# Mutating a minibinder against an HTH lysR-type domain-containing protein

The target is an HTH lysR-type domain-containing protein from Pseudomonadota.

Target sequence: MASIRIAARVISKGERAFGPGKADLLEHIVAEGSISKAAKAMDMSYSRAWQLVEAMNAAFRKPLVEASTGGRKGGGAVLTRAGEEVLEMFRKMEKRLNEDADAYLAEFEKRLR

Starting binder: MKEKFMKQLEELEAKVAEARATNASDEELAALNREIKQFFMEVSDVIEGINDSEEVDQLFEWIFFALTQPKPTAENLEDAAEAIREAIELMD

Modelled complex:
Amino acid sequence: MASIRIAARVISKGERAFGPGKADLLEHIVAEGSISKAAKAMDMSYSRAWQLVEAMNAAFRKPLVEASTGGRKGGGAVLTRAGEEVLEMFRKMEKRLNEDADAYLAEFEKRLR
Amino acid sequence: MKEKFMKQLEELEAKVAEARATNASDEELAALNREIKQFFMEVSDVIEGINDSEEVDQLFEWIFFALTQPKPTAENLEDAAEAIREAIELMD
Repeated sequence: MASIRIAARVISKGERAFGPGKADLLEHIVAEGSISKAAKAMDMSYSRAWQLVEAMNAAFRKPLVEASTGGRKGGGAVLTRAGEEVLEMFRKMEKRLNEDADAYLAEFEKRLR
Repeated sequence: MKEKFMKQLEELEAKVAEARATNASDEELAALNREIKQFFMEVSDVIEGINDSEEVDQLFEWIFFALTQPKPTAENLEDAAEAIREAIELMD
């Protein structure tokens, strides 16, 4: 059974400001409340996850992720309001793009082995 | 490897102590913050391969908090260094 999958990336000043991997990381941060646990869930090193968070926070006018308060035993990470908005907007865009792409699925199925 | 990291950390701790003693500028503290963060990125990769406990996770999140303040202070950098030391001590 065939399917079409679009991968979209937001490019700003020649660099990848946002995309599917960063969106996935934000969702895992929401689910886990922790960058370390989010990274583990994605089979990604902690240092790589931190670098992605920093890249996102630098690329947007407002940071998308911030440290949560709670002291040494209650620390973690959360999305800011900007992070929630960017993630929601990106997922809505992906949904619309994939829905539009489905119109072409029958044409590819006619031509696929 | 633990000993190597501890020596590197001692050098950073000395820089933080000097920064506090001399009332270092915001720019100097930001530069030191970046230096400590770079060191921690290397250390965290090694620690993950040895110790994957919740205690390590909590230290990593505290270090993230301490090193991502909008305007780092010498106390923030001291807190980060202390937590990095604890994380290194959890290497088996």

All the structures and binding effects described here are predicted by computation, and none has been measured.

## D to G at position 52, F to A at 65, L to K at 67

This mutant comes out far behind the starting design, our baseline, in the prediction. In the baseline, the binder's loop residue D52 forms a salt bridge with target K40, while F65 and L67 on its third helix rest against target A67 and W50. The mutant cannot be placed reliably on the target. Losing a charge pair and two hydrophobic contacts could explain that, but their effects cannot be separated.

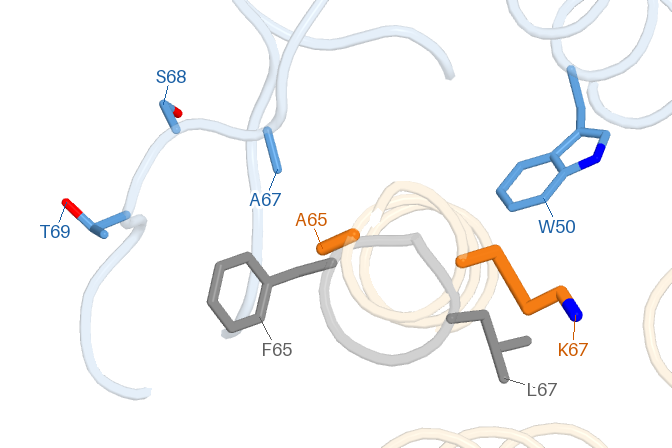
F to A at 65 and L to K at 67 near target W50 and A67, with old side chains gray, new ones orange and target residues blue. The close-ups each come from a single predicted structure, whose polar contacts are dashed; the description keeps to bonds found in a majority of the models.

## E to R at position 48, E to Q at 54, D to I at 57, F to L at 64

The calculation strongly disfavors these four mutations, and the binding arrangement becomes uncertain. Originally, binder E48 hydrogen-bonds to the backbone of target Y46, and binder E54 and D57 pair with target K37 and K40. Binder F64 nestles among target I35, W50, V53 and A67. Removing three acids opposite a lysine-bearing surface while shrinking that ring plausibly costs too much.

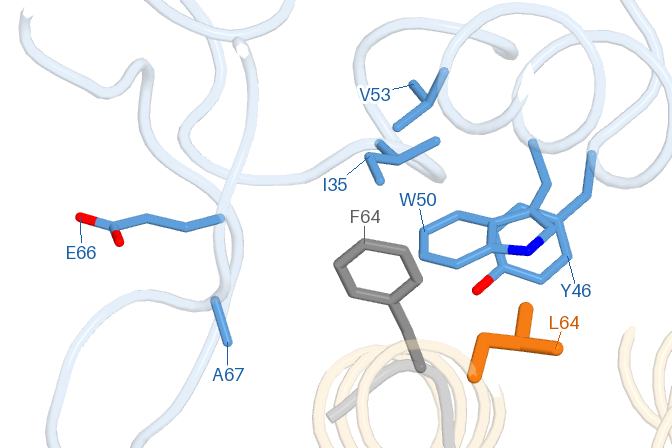
F to L at 64, with target I35, Y46, W50, V53 and A67.

## Q to D at position 58

Aspartate at this third-helix position comes out behind in the prediction. The glutamine only grazes target R72 and K73, and the shorter aspartate grazes just K73. An acid might seem well suited to these basic neighbors, and such faint contacts do not explain the setback.

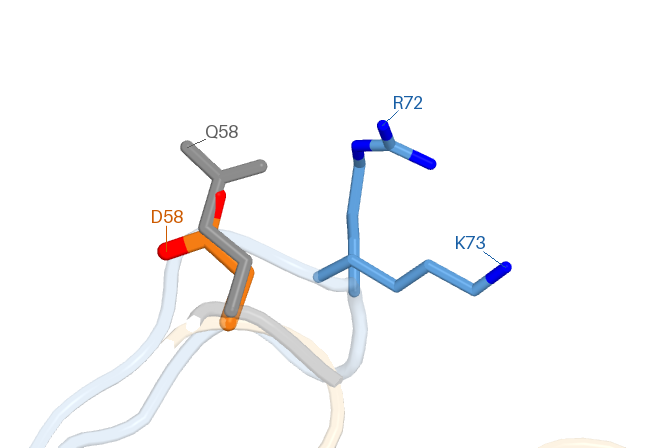
Q to D at 58 beside target R72 and K73.

## D to N at position 57

The prediction is essentially unchanged by asparagine, so the baseline keeps D57. Both side chains hydrogen-bond to target S36, and the salt bridge to target K40 becomes a hydrogen bond. Nearby, binder E61 loses contact with target I35. A neutral polar group appears able to stand in for the charge.

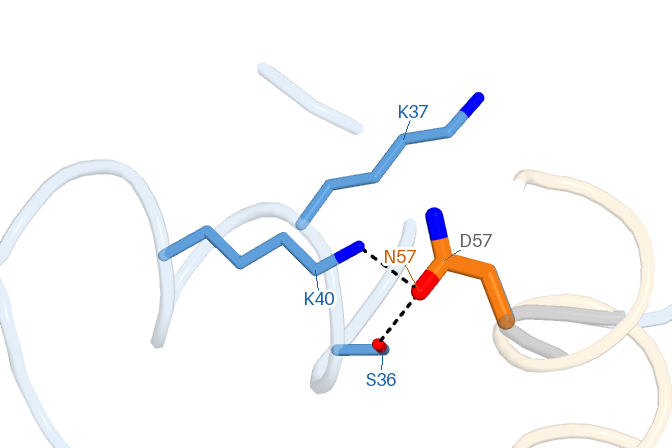
D to N at 57, with target S36, K37 and K40.

## M to F at position 41

Phenylalanine on the binder's second helix is favored by the calculation and joins the baseline. Methionine lies against target S47 and W50, and the ring keeps both contacts while also reaching Q51. A less flexible hydrophobic side chain may sit better beside the broad face of the tryptophan.

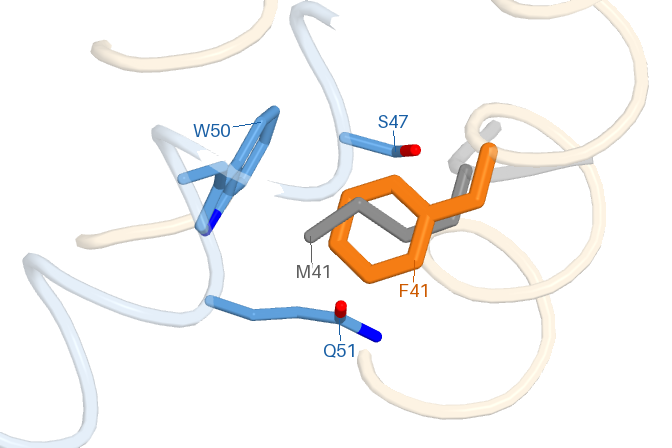
M to F at 41, with target S47, W50 and Q51.

## E to A at position 48

This second-helix mutant falls behind the new baseline in the prediction. Glutamate touches target S45 and Y46 and accepts a hydrogen bond from the Y46 backbone, whereas alanine makes no lasting contact. Binder D45 also loses its hydrogen bond to target S47. Contacts are both gained and lost farther away, but losing these polar anchors is the likeliest cause.

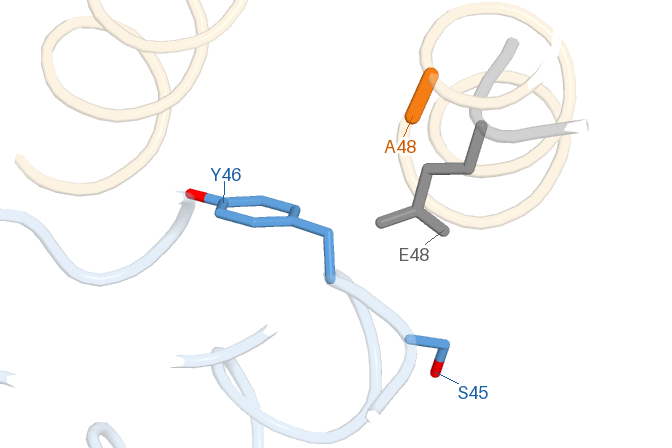
E to A at 48 next to target S45 and Y46.

## F to M at position 40, W to Y at 62, I to Y at 63

Together these are heavily disfavored by the calculation, which finds no dependable way to dock the mutant. In the baseline, binder F40 meets target Y46 and W50, binder I63 also meets W50, and binder W62 lies along the target loop around R72. A tyrosine at 63 might crowd W50, though any of the three could be responsible.

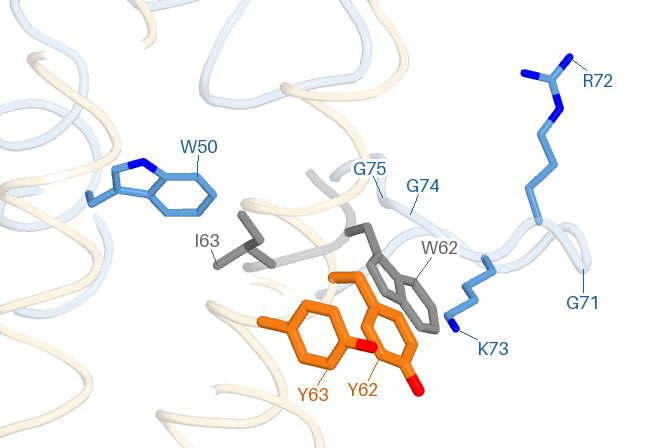
W to Y at 62 and I to Y at 63, with target W50 and the loop from G71 to G75.

## D to T at position 52

Threonine comes out level in the prediction and is not kept. The binder loop trades its salt bridge with target K40 for a hydrogen bond from its own backbone. That charge pair therefore looks dispensable, at least when another contact replaces it.

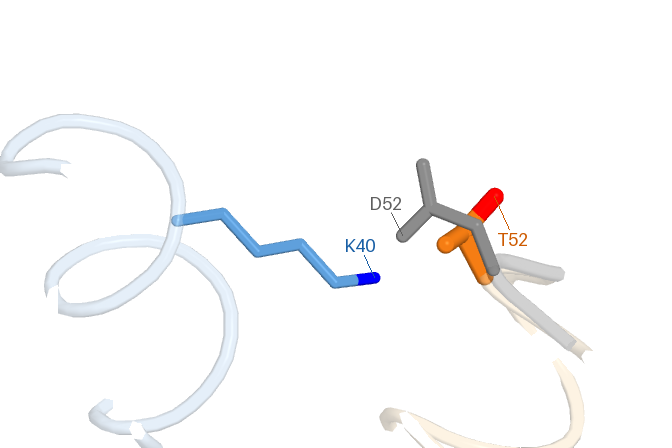
D to T at 52 beside target K40.

## K to Y at position 37, Q to P at 58, E to Q at 61, I to K at 63

The prediction puts this mutant far behind, without a trustworthy complex. In the baseline, binder K37 pairs with target E54 and, like binder I63, touches target W50. Binder E61 hydrogen-bonds to target S34 and the backbone of I35 and S36. Q58 makes little contact, but proline there could distort the third helix, adding to the possible cost of disturbing the other three sites.

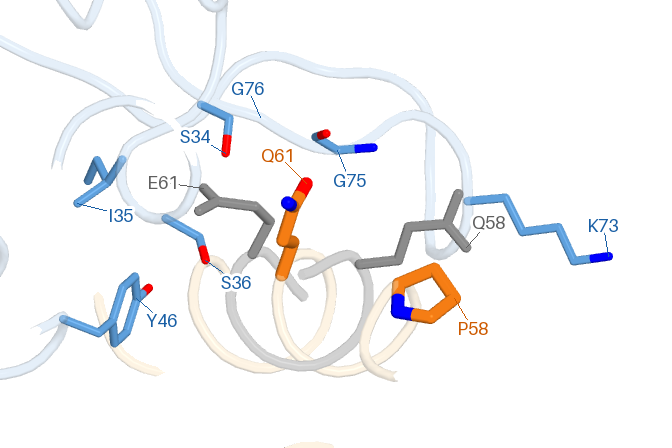
E to Q at 61 and Q to P at 58, laid onto the earlier design's pose, with target S34, I35, S36 and K73.

## S to T at position 53, E to D at 61, F to L at 64, F to L at 65

These chemically conservative mutations are strongly disfavored by the calculation, and the mutant's placement is unclear. Binder S53 only skims target K40, but E61 bonds to the target around S34, F64 contacts target I35, W50 and A67, and F65 also contacts A67. Shortening three interface side chains together may leave the third helix poorly seated.

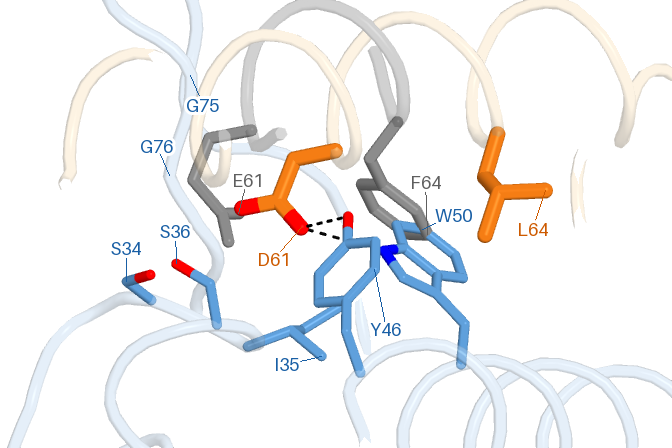
E to D at 61 and F to L at 64, with target S34, I35, S36 and W50.

## F to L at position 41

Leucine roughly ties with the baseline in the prediction, and F41 stays. It retains contact with target S47 and W50 but no longer reaches Q51. Neither the aromatic ring nor the Q51 contact seems essential, so phenylalanine's edge over methionine may reflect shape or flexibility.

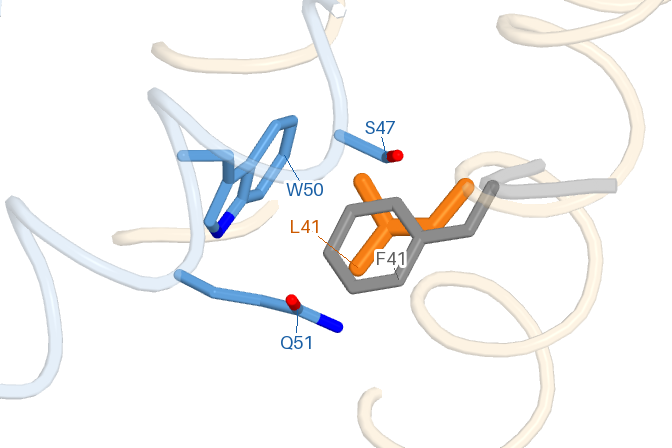
F to L at 41, with target S47, W50 and Q51.

## F to N at position 60, E to D at 61, I to V at 63, F to T at 65

This third-helix mutant comes out ahead in the prediction and becomes the baseline. Binder N60 keeps the old contacts with target S36 and Y46 and adds a hydrogen bond to S36. Binder T65 still touches target A67, and now also meets G75 and hydrogen-bonds to the backbone of G76.

Binder D61 holds on to target S34 but gives up glutamate's bonds to the I35 and S36 backbone. V63 stays against target W50, although binder F40 and T68 lose touch with it. Small polar side chains may suit the target's serines and exposed loop backbone, but no single mutation can be credited.

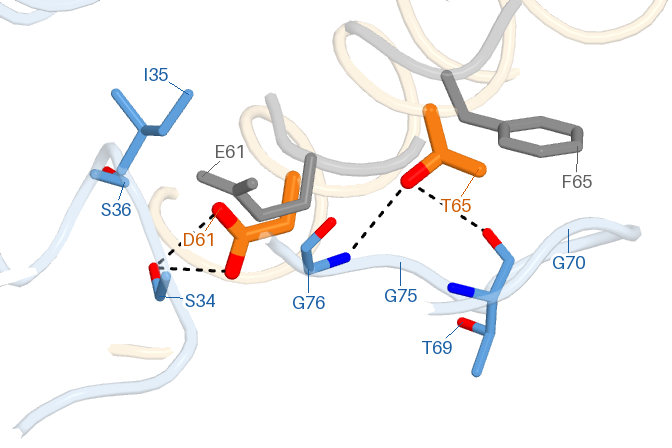
E to D at 61 and F to T at 65, with target S34, S36, G75 and G76.

## K to T at position 37, F to L at 41, S to A at 44, D to F at 57

The calculation disfavors this combination. Binder T37 still touches target W50 but loses the salt bridge to target E54. Binder F57 stays against target S36, K37 and K40 without aspartate's hydrogen bond or salt bridge. Leucine at 41 was neutral alone, and position 44 only brushes target Y46 either way, so the lost polar bonds are the likelier cause.

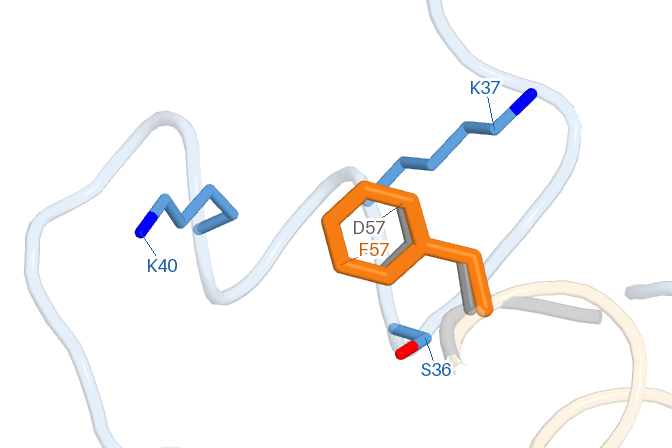
D to F at 57, with target S36, K37 and K40.

## L to Y at position 12

Tyrosine on the binder's first helix makes no real difference to the prediction, and the baseline is unchanged. Neither side chain has a persistent contact with the target.

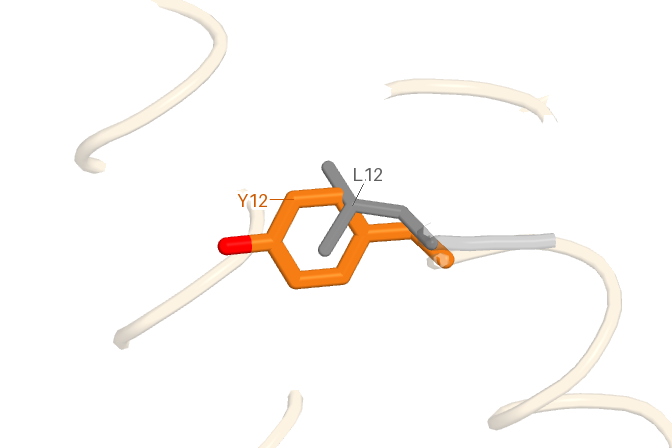
L to Y at 12, with no target residue close enough to draw.

## L to Y at position 12, G to K at 49, I to T at 50

This trio is favored by the calculation, and all three mutations enter the baseline. None of the positions consistently touches the target before or after, so contacts do not explain the gain. Tyrosine alone was neutral, which points to the two second-helix mutations or to the combination. Replacing a flexible glycine might steady that helix.

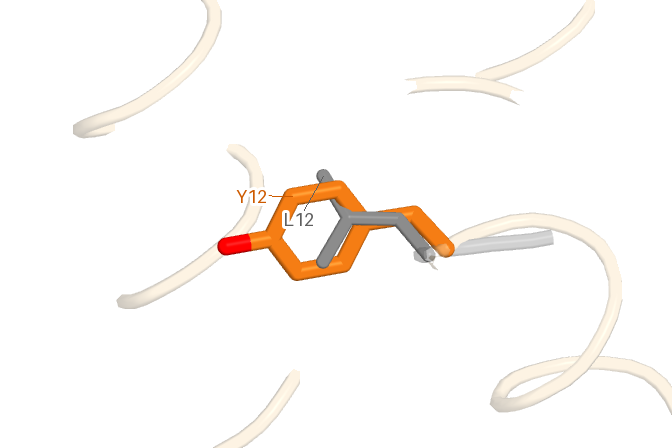
L to Y at 12 in the triple mutant, with no target residue close enough to draw.

## K to L at position 37, D to V at 57, N to H at 60, F to L at 64

Here the mutant lands far behind in the prediction. Binder L37 loses target W50 and E54, while V57 and H60 both lose hydrogen bonds to target S36, and the salt bridge from 57 to target K40 disappears. Where F64 touched target I35, W50, A67 and A77, leucine reaches only W50. Binder D61 gains bonds to target S36, apparently too little to offset such widespread losses.

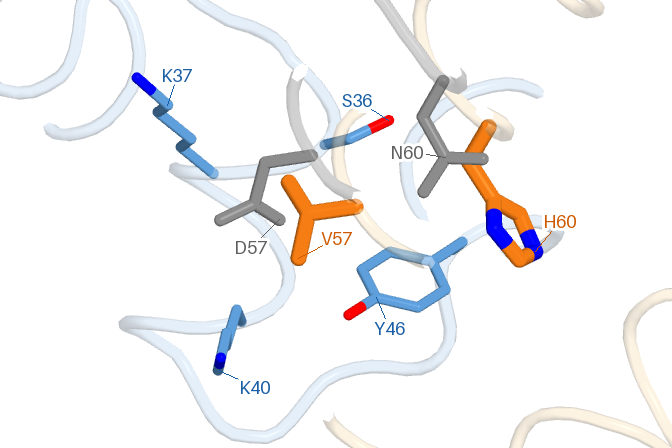
D to V at 57 and N to H at 60, with target S36, K37, K40 and Y46.

## D to N at position 45, D to N at 57, D to F at 61, E to V at 82

The calculation disfavors this set by a wide margin and yields no credible complex. In the baseline, binder D45, D57 and D61 hydrogen-bond to target S47, S36 and S34 respectively, and E82 on the fourth helix pairs with target R72. Asparagine at 57 was tolerated in an earlier baseline, so the other mutations or the combined loss of charge look more suspect.

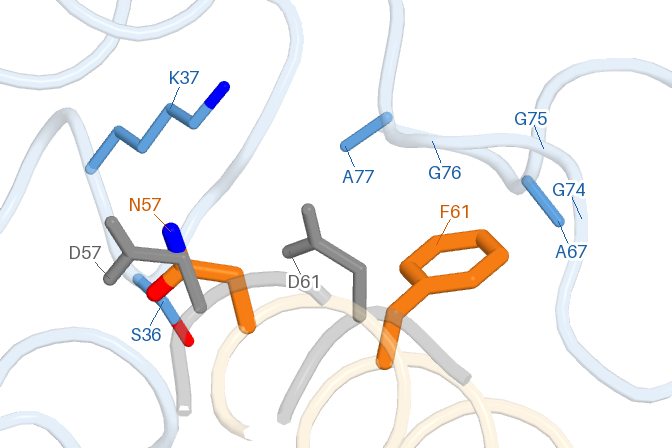
D to F at 61 and D to N at 57, with target S36, K37, G75 and G76.

## S to W at position 44, N to I at 60, F to K at 64, E to A at 86

This mutant also comes out far behind in the prediction, with its position on the target unresolved. Binder S44, which skims target Y46, becomes much bulkier. The mutations also remove the side chains linking binder N60 to target S36 and binder E86 to target K73. Lysine at 64 would put a charge in a hydrophobic patch, one plausible cause among several.

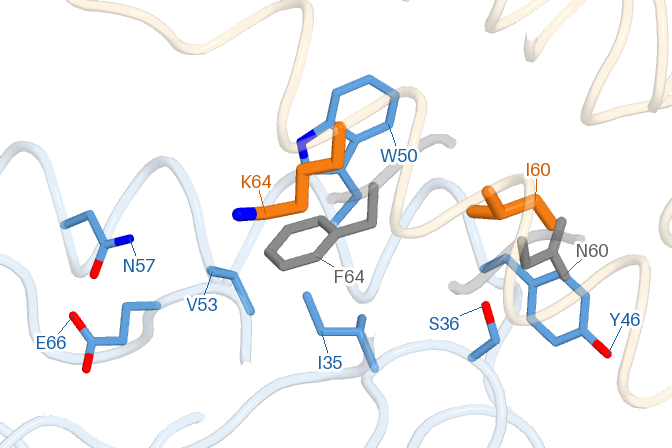
F to K at 64 and N to I at 60, with target I35, S36, Y46 and W50.

## D to M at position 45, E to R at 48, E to V at 54, E to D at 82

These mutations are disfavored by the calculation. Binder M45 loses the hydrogen bond to target S47, and R48 bonds to the backbone of target M44 instead of Y46. Binder V54 loses only a faint touch on target K37, while D82 preserves the salt bridge to target R72. The changes at 45 and 48 seem the likeliest causes, consistent with the earlier alanine at 48.

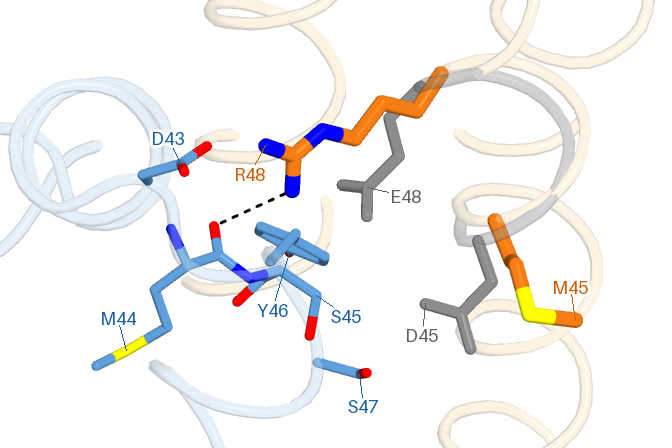
E to R at 48 and D to M at 45, with target M44, S45, Y46 and S47.

## The final design

The best design carries Y12, F41, K49, T50, N60, D61, V63 and T65. It comes out far ahead of the start in the prediction, with a confidently modelled interface.

Final binder: MKEKFMKQLEEYEAKVAEARATNASDEELAALNREIKQFFFEVSDVIEKTNDSEEVDQLNDWVFTALTQPKPTAENLEDAAEAIREAIELMD

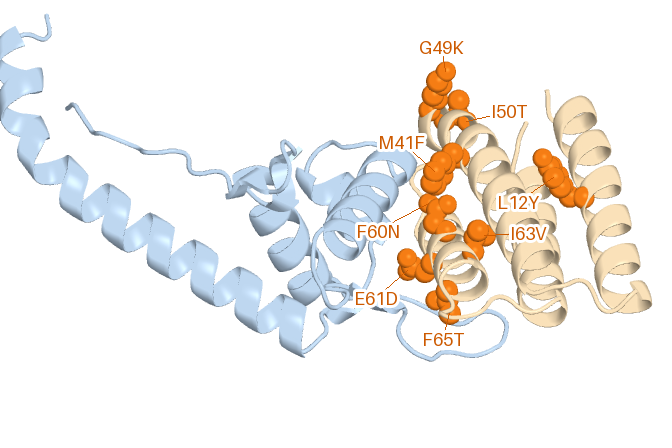
The final complex, with the target pale blue, the binder pale orange and side chains that differ from the start as orange spheres.

## What this target wants

The predictions favor hydrophobic side chains around target W50, supplied by binder F41, V63, F64 and L67, with F40 against target Y46. Leucine also serves at 41. F64 spans target I35, W50, A67 and A77, and every mutant replacing it falls far behind, although it is never changed alone.

Around that core, the calculation favors hydrogen-bonding side chains. Binder E48 engages the target's Y46 backbone, D45 its S47, D57 and N60 its S36, D61 its S34, and T65 its G76 backbone. Binder K37 pairs with target E54, and binder E82 and E86 with target R72 and K73. The charges at binder 52 and 57 each appear replaceable by a neutral polar residue.

The predictions argue against alanine at binder 48 and aspartate at 58. Less certainly, because the evidence comes from combined mutations, they also argue against hydrophobic residues at 57, lysines facing target W50 from the third helix, and removing several interface acids at once.